User: The target is a STAS/SEC14 domain-containing protein from Chloroflexota.

Target sequence: MKSKWIEYKGKKIFYQDFSNNFFNDKAVIAELKEVQELILTQPENSTLVLSNFSNTEITSAVMPLLNESSKKTKSHIRKTAVVGVSGIKRTLGDLLSKITGQSLMYFNDENEAKDWLAQD

Starting minibinder: SEDRDFLEYLRRDLREFLAAIKAGASPEELRRRAERKIAGADGVAARVNLSDDVRWVLFFFKEALRAANAEDVERLISIIDDLL

Structure prediction before any mutation:
Amino acid sequence: MKSKWIEYKGKKIFYQDFSNNFFNDKAVIAELKEVQELILTQPENSTLVLSNFSNTEITSAVMPLLNESSKKTKSHIRKTAVVGVSGIKRTLGDLLSKITGQSLMYFNDENEAKDWLAQD
Amino acid sequence: SEDRDFLEYLRRDLREFLAAIKAGASPEELRRRAERKIAGADGVAARVNLSDDVRWVLFFFKEALRAANAEDVERLISIIDDLL
Repeated sequence: MKSKWIEYKGKKIFYQDFSNNFFNDKAVIAELKEVQELILTQPENSTLVLSNFSNTEITSAVMPLLNESSKKTKSHIRKTAVVGVSGIKRTLGDLLSKITGQSLMYFNDENEAKDWLAQD
Repeated sequence: SEDRDFLEYLRRDLREFLAAIKAGASPEELRRRAERKIAGADGVAARVNLSDDVRWVLFFFKEALRAANAEDVERLISIIDDLL
């Protein structure tokens, strides 16, 4: 699993590393299964998440699986910051968070994402 | 293009669904309308060549209809307008 716990400004953040997969949907799905299992072991409303999709295409085949995982893990997650998503998929992702009531925020810069997560 | 024609189709169905919400359709009626519109959209999508971005829009079309919330439907209509 590429994903790991990191510490930033005294906060524990779960760094979900989906980066550098390009169009390899199988790699994204495999990492997703691992990170979902880990998050489900965490206390309610406890986990700060940073999701990194840099150099990874979130295809229309993968998107529903990400959405399903987000719904399953929602009660364990306090905040999610996302990096590496741009264009129309970022716009549609913002809509998804409103429809599903998920707390997601998109950033261009990983350090801004970590700062936002640490403000908790 | 097939993308443009499909987006116009989705927008028409979103507008019809929004009108049903505003007219006070029951939750049961909205569920039936949503199911029919989702099935129709999936049927068309299986027969045409759509870009990945438009298939993303189709995913959100289904989510918005399932939620049956006017604000979500209005937002998706606006997103489609910007694409067209």

Model: Every structure and outcome here is a computed prediction about the interface, with nothing measured.

User: The first mutant has the binder swaps D52L, W56S and F59W. On the target, D52 hydrogen-bonds to S60 and forms a salt bridge with K89, W56 bonds to the I58 backbone and lies against M63 and L92, and F59 meets M63, P64 and N67. How does it fare?

Model: It ranks far lower than the start, which remains the incumbent. No reliable binding arrangement emerges. Losing both the aspartate's polar bonds and the large ring at 56 is a likely cause, though the swaps cannot be separated.

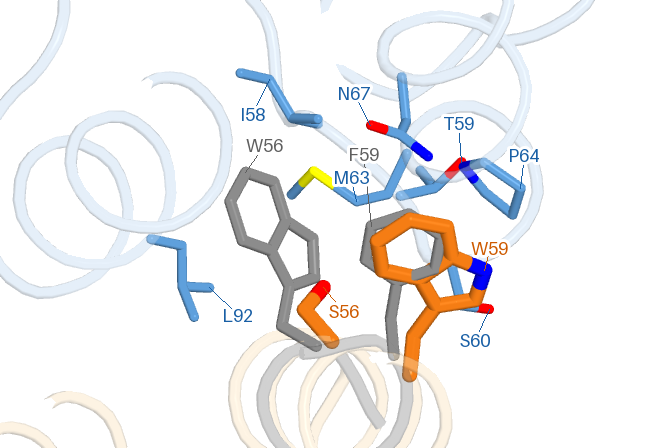
W56S and F59W near target I58, M63 and P64, with old side chains gray, new ones orange and target residues blue. The close-ups each come from a single predicted structure, whose polar contacts are dashed; the text counts only contacts that most of the models share.

User: What about D53L with R55A? D53 rests on target I88, and R55 grazes target S60.

Model: This mutant also ranks far lower, and its placement is uncertain. Such modest contacts do not explain the drop.

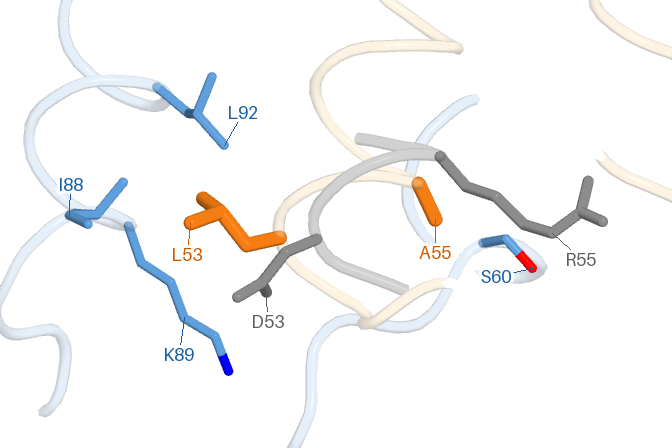
D53L and R55A beside target S60 and I88.

User: And F60D, E63R and I79V? F60 sits among target M63, L92, L95 and L96, E63 pairs with target K71, and I79 touches target T91 and L92.

Model: It ranks far lower, with no dependable complex. Aspartate probably pays a heavy price for leaving water to enter a hydrophobic patch, and arginine may repel target K71.

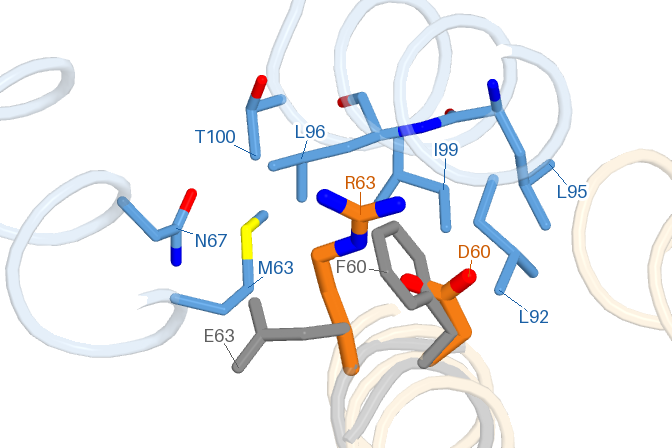
F60D and E63R laid onto the earlier design's pose, near target M63, L92 and L96.

User: Take E63D, L76Y and I79T. The old residues contact target K71, L95, and T91 with L92, respectively.

Model: The mutant ranks lower. Y76 reaches target L95 and I99, but D63 has no stable partner, T79 only skims the surface, and binder F60 loses target L95. The smaller, more polar threonine may cover this hydrophobic stretch less well.

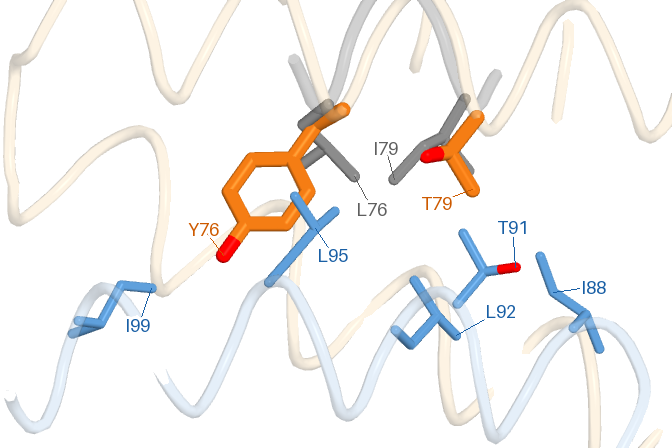
I79T and L76Y facing target T91, L92, L95 and I99.

User: How about F60Q and E63M, replacing the ring against the target's leucines and the partner of target K71?

Model: That pair ranks far lower and cannot be placed with confidence. Glutamine is neutral, so the likely problem it shares with the earlier aspartate is polarity in an oily patch.

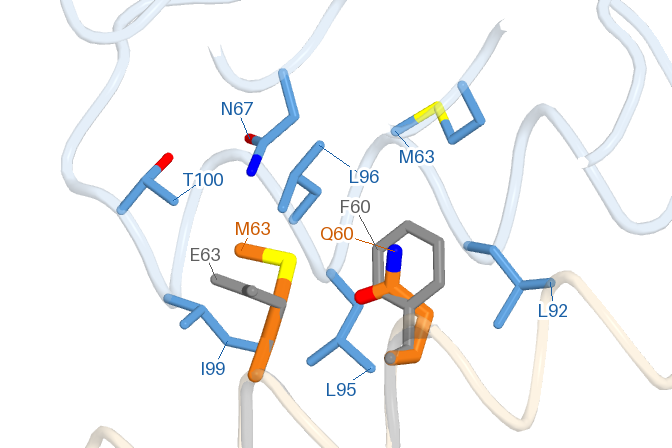
F60Q and E63M laid onto the earlier design's pose, beside target L92, L95 and L96.

User: What do N69E and D72H do? N69 is in a binder loop with no lasting target contact, while D72, on helix 4, touches target I99.

Model: They rank higher, and this mutant becomes the incumbent. H72 lies against target K98 and I99, and binder R75 no longer sits close to the like charge of target K98. Those changes plausibly help. E69 stays off the interface, though an indirect contribution is possible.

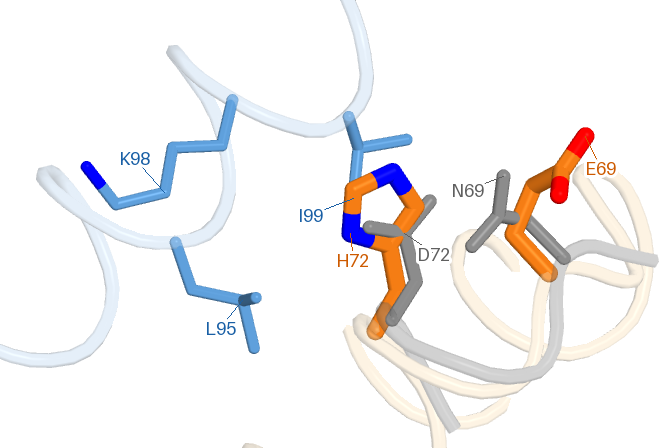
D72H and N69E, shown with target L95, K98 and I99.

User: On that incumbent, what of R55E, F59Y and E63A? R55 brushes target S60, F59 contacts target M63, P64, N67 and L96, and E63 now only grazes target N67, K71, L96 and I99.

Model: The combination ranks lower. Y59 keeps target P64 and hydrogen-bonds to target N67, but gives up the methionine and leucine. E55 and A63 make only faint contact. The new bond may not repay the lost hydrophobic packing.

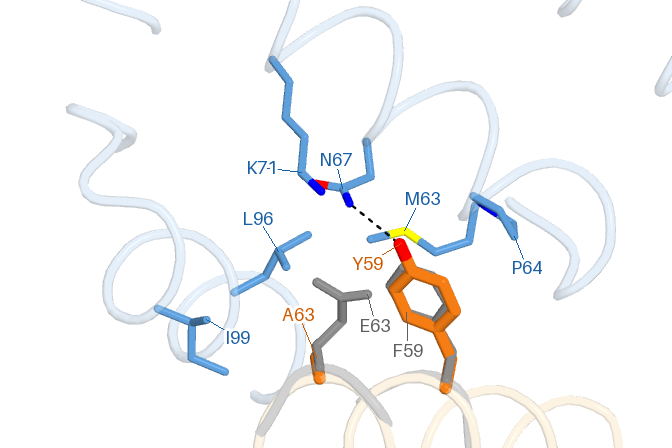
F59Y and E63A near target M63, P64, N67 and K71.

User: Consider D52W, F59M and L76F. D52 bonds to target S60 and K89, F59 covers the patch around target P64, and L76 meets target L95.

Model: These rank far lower, leaving the binding geometry unresolved. Tryptophan cannot replace the salt bridge and may crowd the target loop around S60, although the other swaps could contribute.

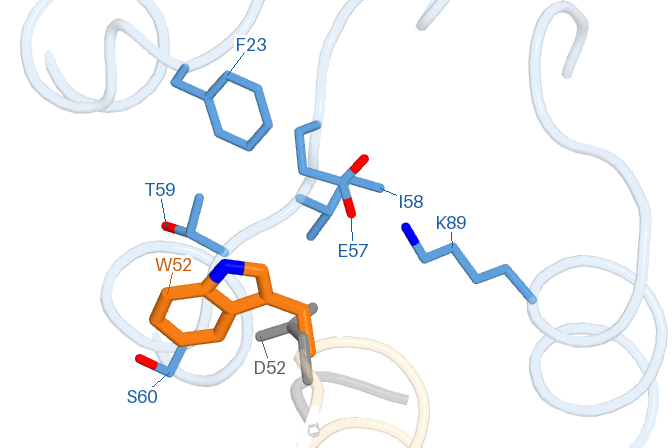
D52W beside target E57, T59, S60 and K89.

User: What happens with F60Y and E63S? F60 lies against target M63, L92 and L96, and E63 lightly touches target K71 and its surroundings.

Model: The mutant ranks lower. Y60 keeps both leucines but loses target M63, while S63 contacts target I99. The added hydroxyl on the ring probably suits this nonpolar site poorly.

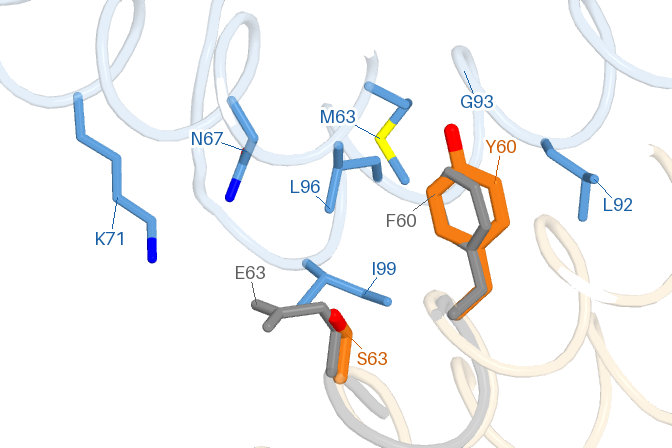
F60Y and E63S among target M63, L92, L96 and I99.

User: And D52I with W56V? Both old residues hydrogen-bond to the target loop spanning I58 to S60, and W56 also reaches target M63, K89 and L92.

Model: It ranks far lower, without a trustworthy docked structure. Neither new side chain can hydrogen-bond, and valine is much smaller than tryptophan, suggesting that hydrophobicity alone is insufficient here.

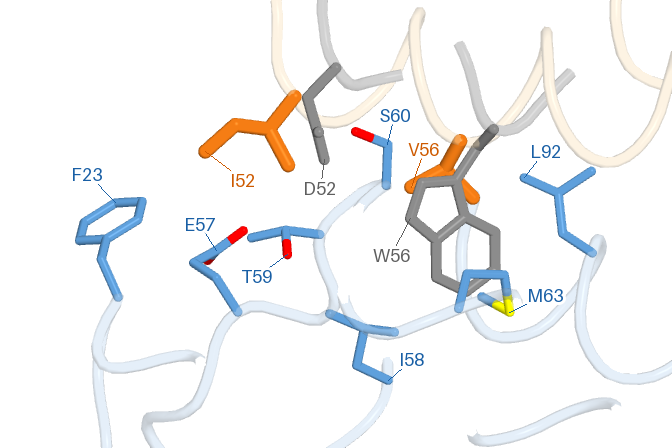
D52I and W56V near target I58, S60, M63 and L92.

User: How do K37Y, R55K and F60V fare? K37, on helix 2, has no stable target contact, R55 grazes target S60, and F60 meets target M63, L92 and L96.

Model: This mutant ranks far higher and takes over as the incumbent. V60 touches target L92 and L95, K55 settles against target S60, and Y37 remains off the interface. Binder V57, E63 and H72 gain packing against target L92, L96 and L95, respectively. A compact hydrophobic residue at 60 may let the helices seat more closely, though that swap is not isolated.

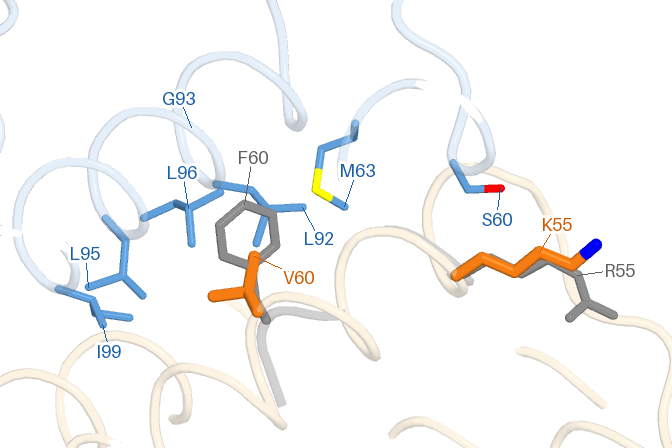
F60V and R55K with target S60, L92 and L95.

User: From there, what about V57P, E63D and I79F? V57 touches target L92, E63 meets target L96 and again pairs with target K71, and I79 contacts target T91, L92 and L95.

Model: They rank far lower, and no binding mode is convincing. Proline may disrupt helix 3, and phenylalanine may be too bulky at 79.

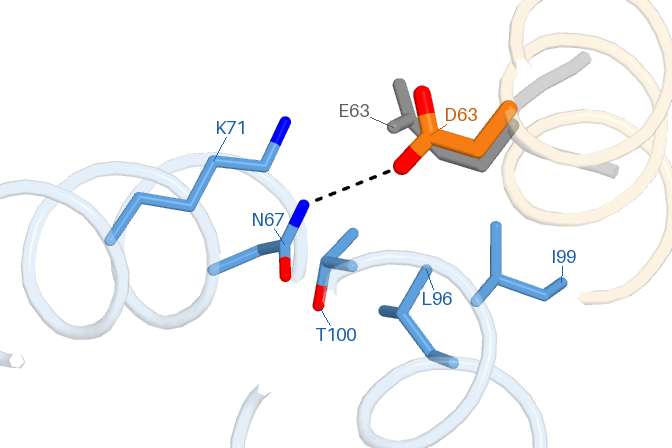
E63D near target N67, K71 and L96.

User: Take F59W, A67E and L76R. F59 sits on the patch around target M63, A67 brushes target I99, and L76 rests on target L95.

Model: The ranking is far lower, with the binder's position uncertain. Two new charges beside hydrophobic target residues are probably costly, and the larger ring may fit badly.

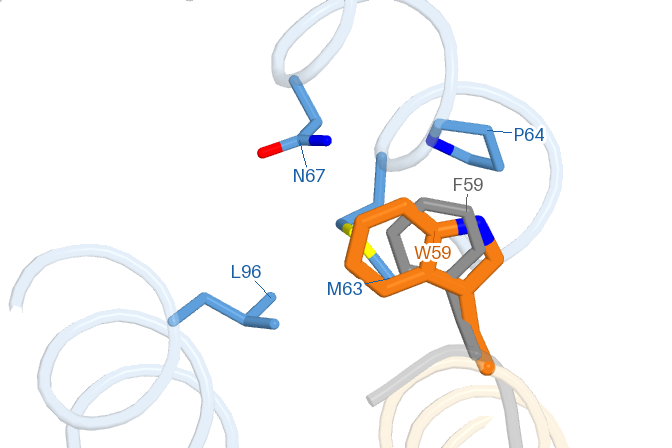
F59W beside target M63, P64, N67 and L96.

User: What of D52E, A64E and L83W? D52 bonds to target S60 and K89, A64 skims target I99, and L83 touches target I88.

Model: This one ranks far lower. E52 keeps the bonds to target S60 but loses target T59 and the K89 salt bridge. W83 retains target I88. E64 presses on target L95 and I99, while binder V60 and I79 lose that leucine. Extra length at 52 and a charge wedged into hydrophobic packing are both plausible causes.

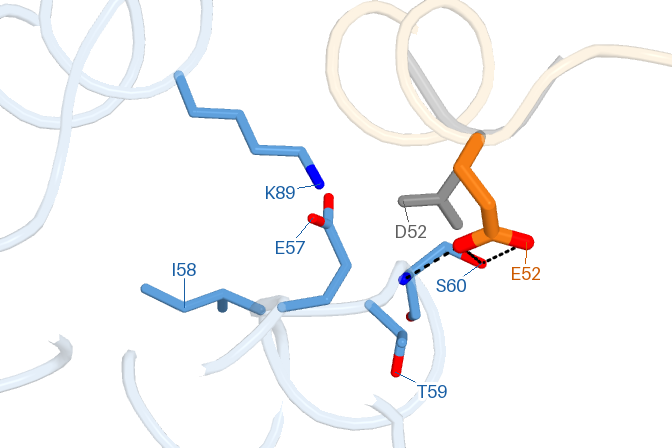
D52E with target T59, S60 and K89.

User: And V57T with E63N? V57 lies against target L92, and E63 contacts target K71 and L96.

Model: It ranks about level with the incumbent, which stays. T57 only grazes target L92, and N63 keeps target L96 without the salt bridge. That bridge therefore seems dispensable, and its loss alone is unlikely to explain earlier drops.

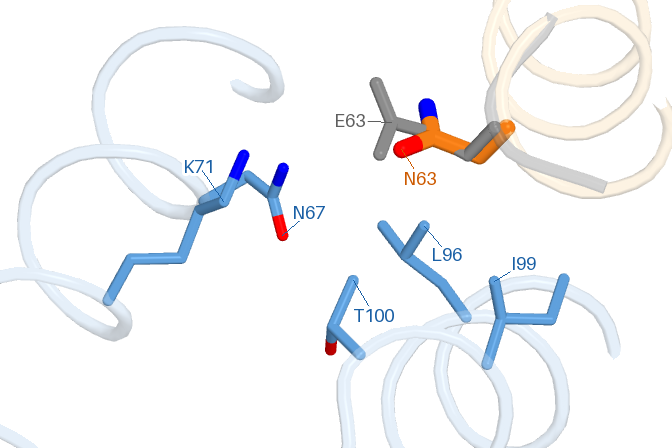
E63N beside target N67, K71 and L96.

User: How about A64P and L76F, where alanine brushes target I99 and leucine meets target L95?

Model: The pair ranks lower. Binder P64 contacts target I99, and F76 reaches target L92 and L95. However, binder F59, V60 and E63 lose target L96, L95 and K71, respectively. Proline within a helix, the bulkier ring, or both may shift the fit.

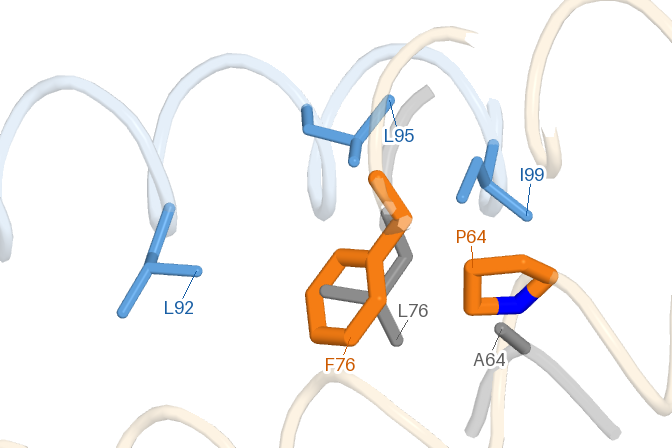
L76F and A64P facing target L92, L95 and I99.

User: What do E8R and K55R do? E8, on helix 1, has no lasting target contact, and K55 rests on target S60.

Model: The rank is essentially unchanged, so the incumbent stays. R8 finds no partner, and R55 only skims target S60. Since restoring arginine appears to cost little, R55K probably does not drive the earlier large gain.

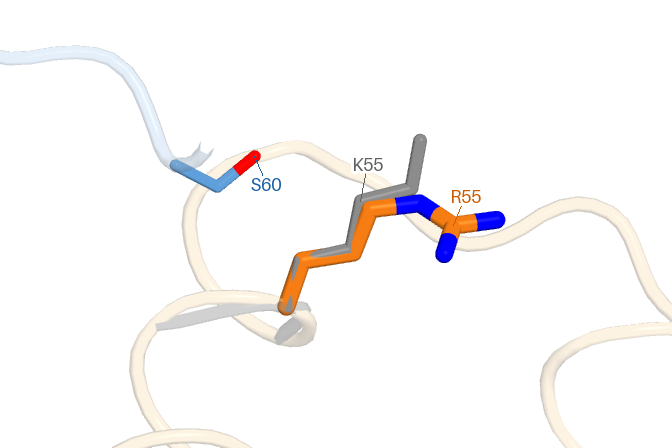
K55R beside target S60.

User: Which design is best overall?

Model: The incumbent carrying K37Y, R55K, F60V, N69E and D72H ranks far higher than the start and has a confidently predicted interface.

Its sequence: SEDRDFLEYLRRDLREFLAAIKAGASPEELRRRAERYIAGADGVAARVNLSDDVKWVLFVFKEALRAAEAEHVERLISIIDDLL

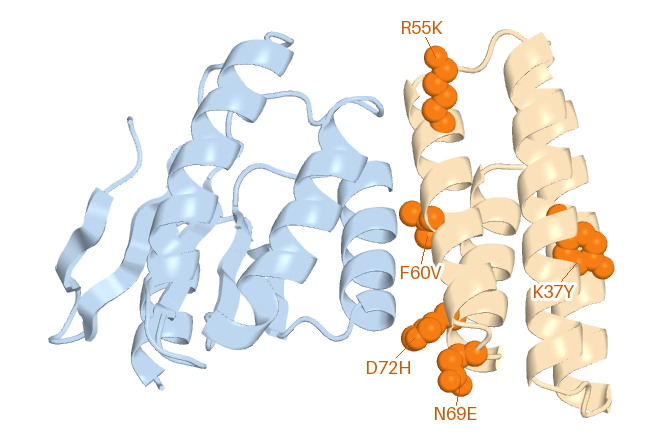
The whole final complex, with the target pale blue, the binder pale orange and side chains that differ from the start as orange spheres.

User: What does this target want from a binder?

Model: The predictions favor a polar anchor beside closely fitted hydrophobic packing, though grouped swaps make each position's role an inference. On binder helix 3, they favor a short acid at 52 for target S60 and K89, tryptophan at 56 for the target's I58 backbone and nearby side chains, and phenylalanine at 59 against target M63, P64 and L96. Position 60 appears to need a nonpolar residue, with compact valine in the best design.

On helix 4, they favor aliphatic L76, I79 and L83 along target I88 to L95, and histidine at 72 beside target K98 and I99. Binder 55 accepts lysine or arginine, and the salt bridge from 63 looks optional.

The predictions disfavor mutants that replace binder D52 or W56, put polar groups at 60, bring charges to 64 or 76, crowd 76 or 79 with rings, or place proline in helix 3.